Editing a minibinder against Protein C10 from unclassified Amoebophrya

Target sequence: MPPQLTPEQAKTALDEIWNRFQQPGNKKKLTDLVDECNNAENPMMAKMQKFPAAVTEIVGDLMAALGFQETELMMGVFQIQMHAAKDPDMQHKVGFLMQAFTGNMPSEKSCDAGCCEAEVCD

Starting binder: SPERFYLLMEALEPIWNVISSGPSPEEIIESARKHEREVLSKLDSEKDKEEVRELFRQMIEYVKSQ

Folding the sequences together gives this model.
């Protein structure tokens, strides 16, 4: 039976997850992994095979300490989502994490690339 | 299985979009059931399917208890 997070536990957990994903070592690992997967023959399959382990490495012990074992980790994420809907300060962090967990990291590059590429395309 | 994990995490994003828009619990449950069906359709392993069914069952029960 998975535990139920209080709003305070959910916020503390989300802040710690956020901080871990902001660490330069973790950012480098994830951006390198995105590049590797995007260069694979089937990028979506590569992400499907590799991102679960990368995410578990970063947050698995935190989630386990809250009572969410590896198979229940998504329940913990879902509870954080439910609490975040009630707290505007949490919402942007959840949005980032959903993208980071699937290898669709928010990128400052999409705006820059779009502007430059439009000029080149004729 | 990594497929199970990835597909579940992928499904949580559109469910979050529903949650964050401030809908009724019924709308959240409807979204969860829709994405459960989509995840199940992409899995081959019966073990993975049962784990997904159990996770979505727990999610829906959580929504009802809130």

All structures and outcomes here come from a prediction model, not from measurement, and real binding may differ.

Do Glu26→Ala, Gln58→Glu and Val63→Thr improve recognition of the target? Prediction: no; recognition is essentially unaffected. Binder position 26 makes no lasting contact either way. On the third helix, Glu58 still touches target Pro2 but brings a like charge near target Glu72, while the more polar Thr63 keeps target Met82 and loses Phe78. The starting binder remains the working design, against which each mutant is judged until one improves on it.

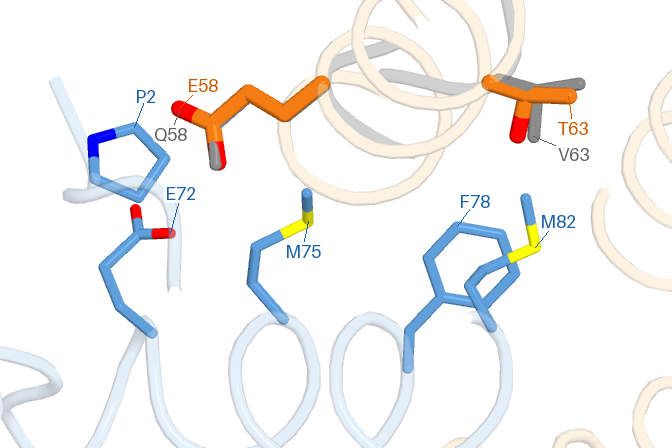
Gln58→Glu and Val63→Thr near target Pro2, Glu72, Phe78 and Met82, with old side chains gray, new ones orange and target residues blue. Each close-up shows one of several predicted models, with close polar atoms joined by dashes; the discussion ignores those that don't recur across predictions.

Is Trp16→Phe beneficial, detrimental or neutral? Prediction: neutral. The smaller ring, on the binder's first helix, gives up target Ala85 and Met98 but still lies against Gln81, Ala84, Gln91 and Val94, which appears to be enough. Trp16 stays.

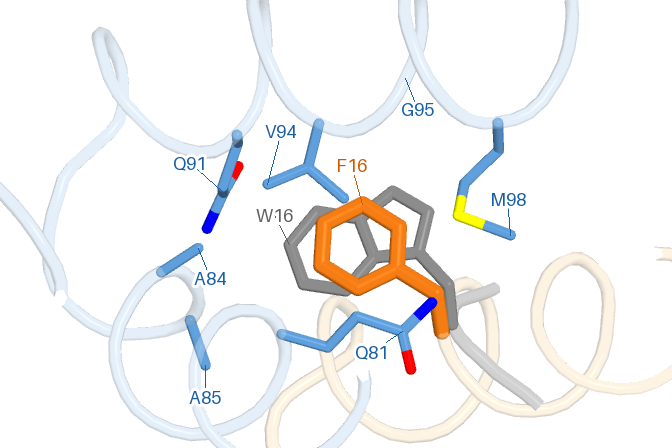
Trp16→Phe among target Gln81, Ala84, Ala85, Gln91, Val94 and Met98.

Is Gln58→Leu expected to enhance or reduce affinity? Prediction: neither. Leucine touches target Pro2 just as glutamine does, and its greater hydrophobicity finds no new partner. Gln58 stays.

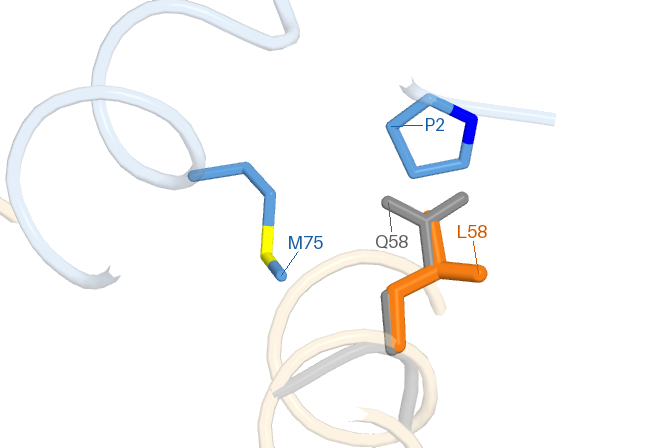
Gln58→Leu near target Pro2 and Met75.

After Tyr6→Phe and Met9→Ala, does the binder hold the target more or less avidly? Prediction: more avidly, it seems. Without the hydroxyl, Phe6 loses a hydrogen bond to the backbone of target Thr102 and trades target Phe51 for Pro52, still resting against Met44, Lys47, Met48 and Thr102. Ala9 keeps target Met74 and Phe101 but releases Thr102, which binder Glu10 now reaches. Less bulk may let the first helix settle better, though this mutant cannot separate the edits. It becomes the working design.

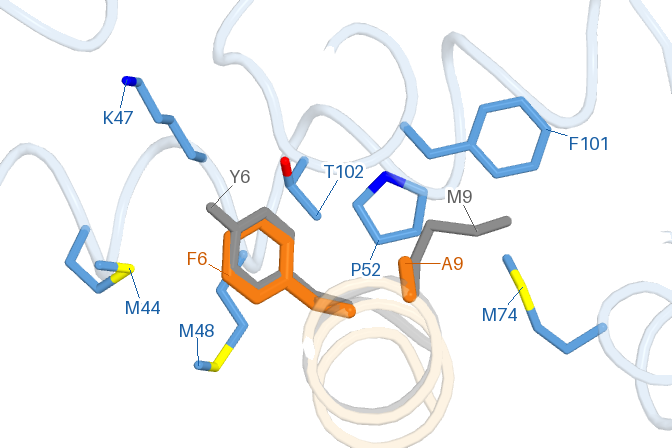
Tyr6→Phe and Met9→Ala with target Met44, Lys47, Met48, Pro52, Met74, Phe101 and Thr102.

Is binding worse or better with Met59→Trp? Prediction: worse. Tryptophan adds target Met74 to the Met75 and Phe78 that methionine touches, but contacts shift along the binder's first helix, where Ile15 loses target Phe78 and Glu13 loses Met98. The large ring probably crowds its surroundings. Met59 stays.

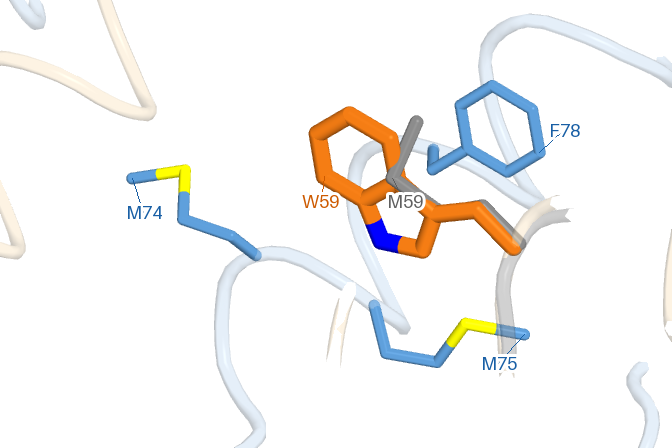
Met59→Trp beside target Met74, Met75 and Phe78.

How does Met59→Ile change affinity? Prediction: it probably leaves it unchanged. The shorter, branched side chain holds target Phe78 and lets go of Met75, suggesting that a moderate hydrophobic residue suffices here. The working design keeps methionine.

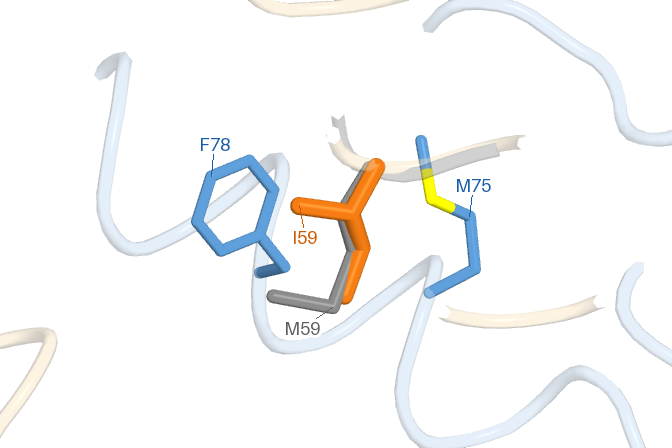
Met59→Ile beside target Met75 and Phe78.

Does Phe6→Met improve recognition? Prediction: no, recognition worsens. Methionine retains target Met48 and Pro52 but misses Met44, Lys47 and Thr102, and binder Glu3 loses its hydrogen bond to target Gln49. A flexible chain seems a poor substitute for a broad, flat ring. Phe6 stays.

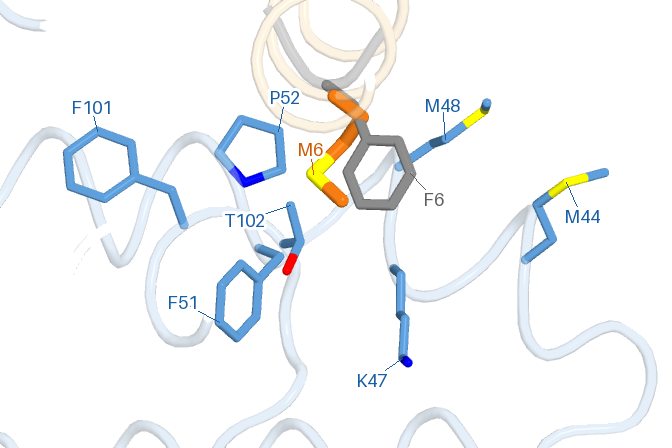
Phe6→Met with target Met44, Lys47, Met48, Pro52 and Thr102.

Which label suits Leu12→Arg with Gln58→Val: beneficial, detrimental or neutral? Prediction: strongly detrimental. The model can no longer place the binder reliably, so new contacts cannot be read. In the working design, Leu12 nestles among target Met74, Val77, Phe78 and Met98. Burying a charge there is the likelier cause, since position 58 has tolerated other substitutions. Neither edit is kept.

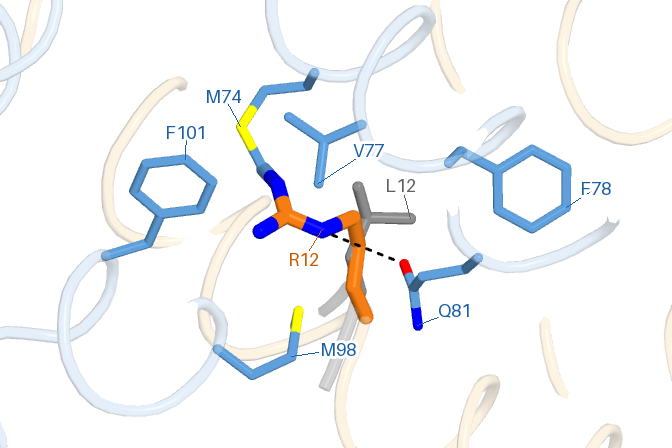
Leu12→Arg with target Met74, Val77, Phe78, Gln81 and Met98.

Should Phe6→Gln with Leu7→Val enhance or reduce affinity? Prediction: it is expected to reduce it. Gln6 hydrogen bonds to the backbone of target Thr102 but packs only against Met48, while the shorter Val7 no longer reaches that methionine. The polar bond apparently cannot repay the lost nonpolar surface. Both edits are dropped.

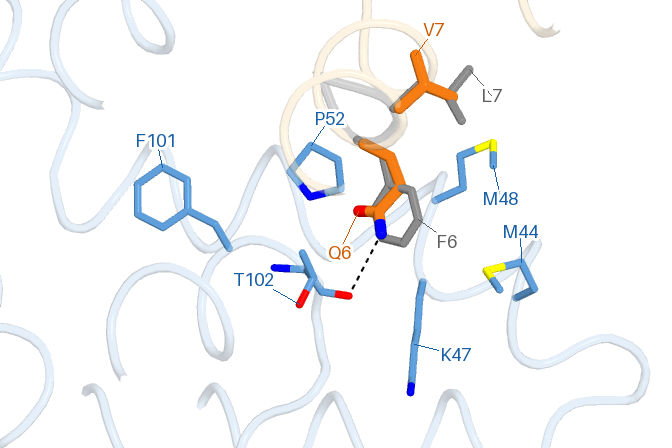
Phe6→Gln and Leu7→Val near target Met44, Lys47, Met48, Pro52 and Thr102.

With Glu10→Phe, Trp16→Ser and Met59→Ile, is binding more or less avid? Prediction: less avid, it seems. Phe10 adds target Met44 to its contact with Thr102, and Ile59 again touches only Phe78. Little Ser16 keeps target Gln81 but abandons Ala84, Ala85, Gln91 and Val94. Ile59 alone was neutral, so the missing ring is a plausible cause, although Phe10 may contribute. None is carried forward.

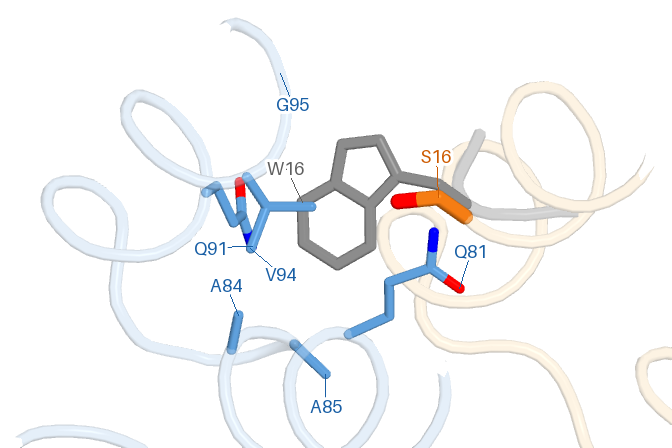
Trp16→Ser facing target Gln81, Ala84, Ala85, Gln91 and Val94.

Is binding worse or better with Pro2→Leu, Met59→Phe and Tyr62→Lys? Prediction: far worse. No trustworthy arrangement of the complex emerges. In the working design, binder Pro2 touches target Gln49 and Pro52, while Tyr62 spans target Gln4, Met75, Phe78, Gln79 and Met82 and hydrogen bonds to His83. Lysine is unlikely to replace that ring, and Phe59 may crowd its site as tryptophan seemed to, but the blame cannot be divided. All are discarded.

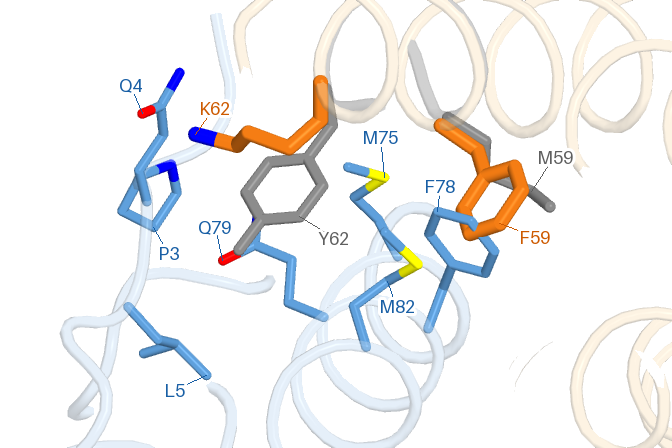
Tyr62→Lys and Met59→Phe, laid onto the working design's pose, near target Gln4, Met75, Phe78, Gln79 and Met82.

What do Glu3→Lys and Arg4→Lys do to affinity? Prediction: they probably leave it unchanged. Lys3 still leans on target Met48 but lacks the hydrogen bond to Gln49. Lys4 only grazes target Thr71, whose backbone the arginine bonds to. These polar links look dispensable, and the working design stands.

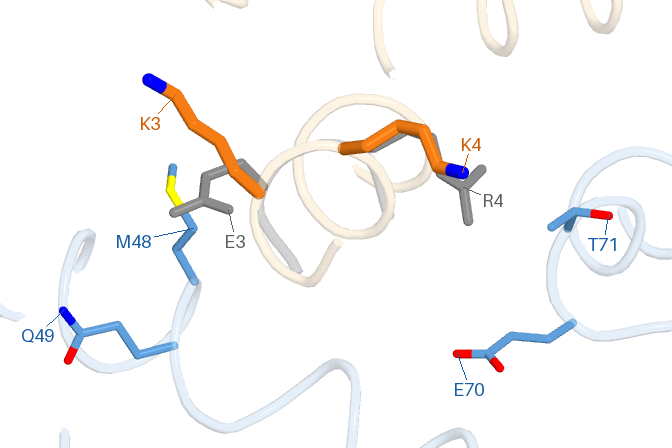
Glu3→Lys and Arg4→Lys near target Met48, Gln49, Glu70 and Thr71.

Do Glu13→Lys, Lys42→Ala and Glu51→Gln improve recognition? Prediction: yes, recognition improves. Glu13 touches only target Met98, whereas the longer lysine also lies along Gln99 and Thr102 and hydrogen bonds to the latter. Binder position 42 stays clear of the target, and Gln51 just brushes target Thr71. Lys13 offers the most visible explanation, though it is not tested alone. This mutant becomes the working design.

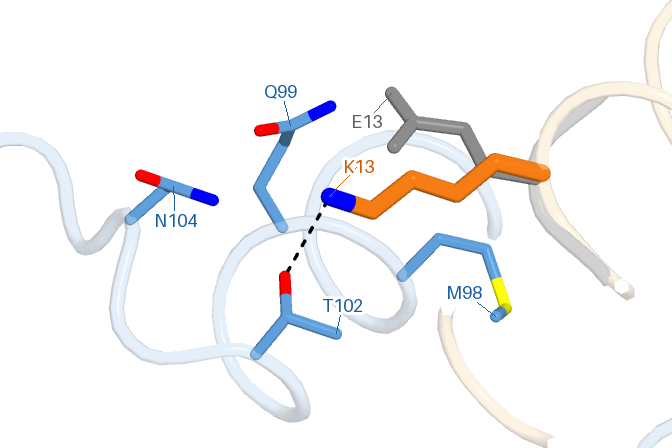
Glu13→Lys with target Met98, Gln99, Thr102 and Asn104.

Does Phe6→Tyr count as beneficial, detrimental or neutral? Prediction: neutral. The restored hydroxyl regains the bond to the backbone of target Thr102, while contacts with Met44 and Pro52 lapse. Either ring seems to serve, which hints that Ala9 mattered in the earlier paired gain, although the binder has changed since. Phe6 stays.

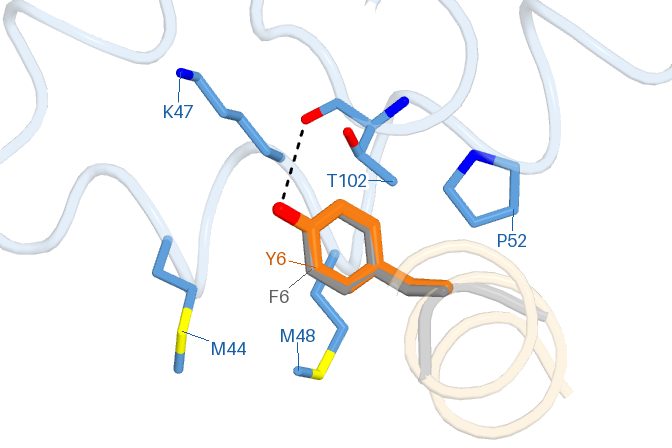
Phe6→Tyr with target Met44, Lys47, Met48, Pro52 and Thr102.

Is Pro23→Gly expected to be affinity-enhancing or affinity-reducing? Prediction: enhancing. Neither residue makes lasting target contact from this loop between the binder's first two helices. Nearby, binder Ile19 takes over target Ala85 from Trp16, and Ile28 gains target Phe78. A more flexible loop may let the helices adjust, but the contacts give no direct explanation. Gly23 joins the working design.

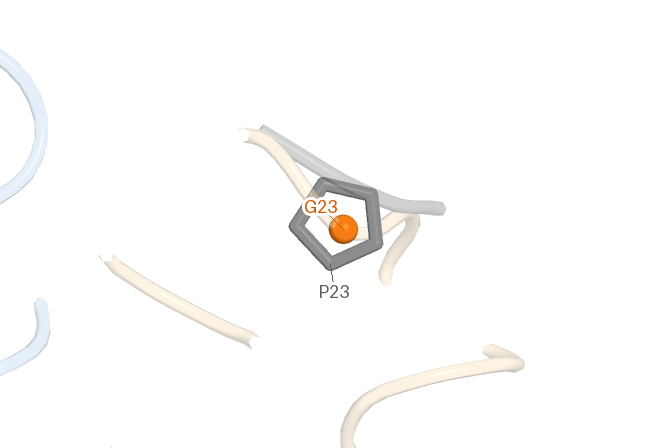
Pro23→Gly in the binder's loop, with no target residue close enough to draw.

After Pro2→Gly and Arg4→Ala, does the binder hold on more or less avidly? Prediction: apparently neither. Gly2 only skims target Met48 and Pro52, where proline rests on Gln49 and Pro52. Ala4 loses target Thr71, against which binder Gln51 now packs. The tip of the first helix again seems forgiving, and the edits are not kept.

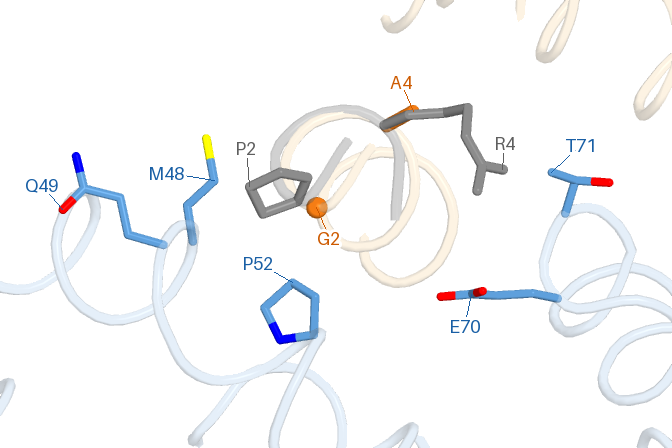
Pro2→Gly and Arg4→Ala near target Met48, Gln49, Pro52 and Thr71.

The best design overall carries Tyr6→Phe, Met9→Ala, Glu13→Lys, Pro23→Gly, Lys42→Ala and Glu51→Gln. It is predicted to bind far better than the starting binder, with a confidently modelled interface.

Final binder: SPERFFLLAEALKPIWNVISSGGSPEEIIESARKHEREVLSALDSEKDKEQVRELFRQMIEYVKSQ

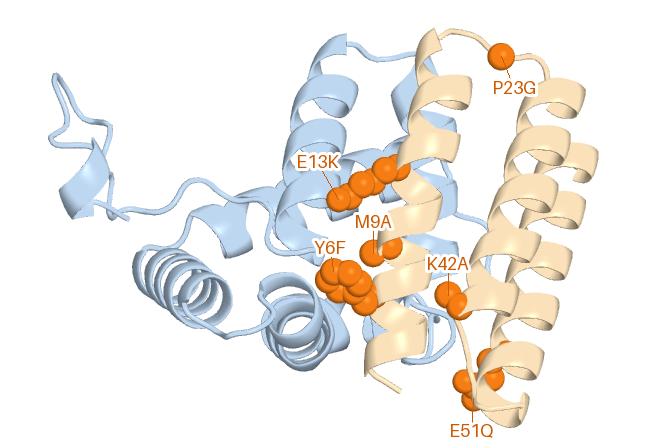
The whole final complex, with the target pale blue, the binder pale orange and side chains that differ from the start as orange spheres.

The predictions favor a binder that covers this target's methionine-rich helices with well-fitted nonpolar side chains. Binder position 6 wants an aromatic ring, Phe or Tyr, against target Lys47, Met48 and Thr102. Position 16 does well with Trp or Phe beside target Gln81 and Val94. Around target Met74, Met75, Phe78 and Met82, the favored design keeps Leu12, Tyr62 and a medium-sized residue at 59, where Ile serves as well as Met. Binder Phe5, Ile15 and Ile19 also line the interface but are untested.

The modelled gains come with Gly23 in the loop and, within groups of edits, a small Ala9 and a Lys13 that reaches target Thr102. Binder positions 2 to 4 and 58 look tolerant, and the hydrogen bonds from positions 3, 4 and 6 seem optional. The predictions argue against losing the ring at 6 or placing tryptophan at 59 and, less certainly because other edits came along, against serine at 16 or a charged side chain at 12 or 62.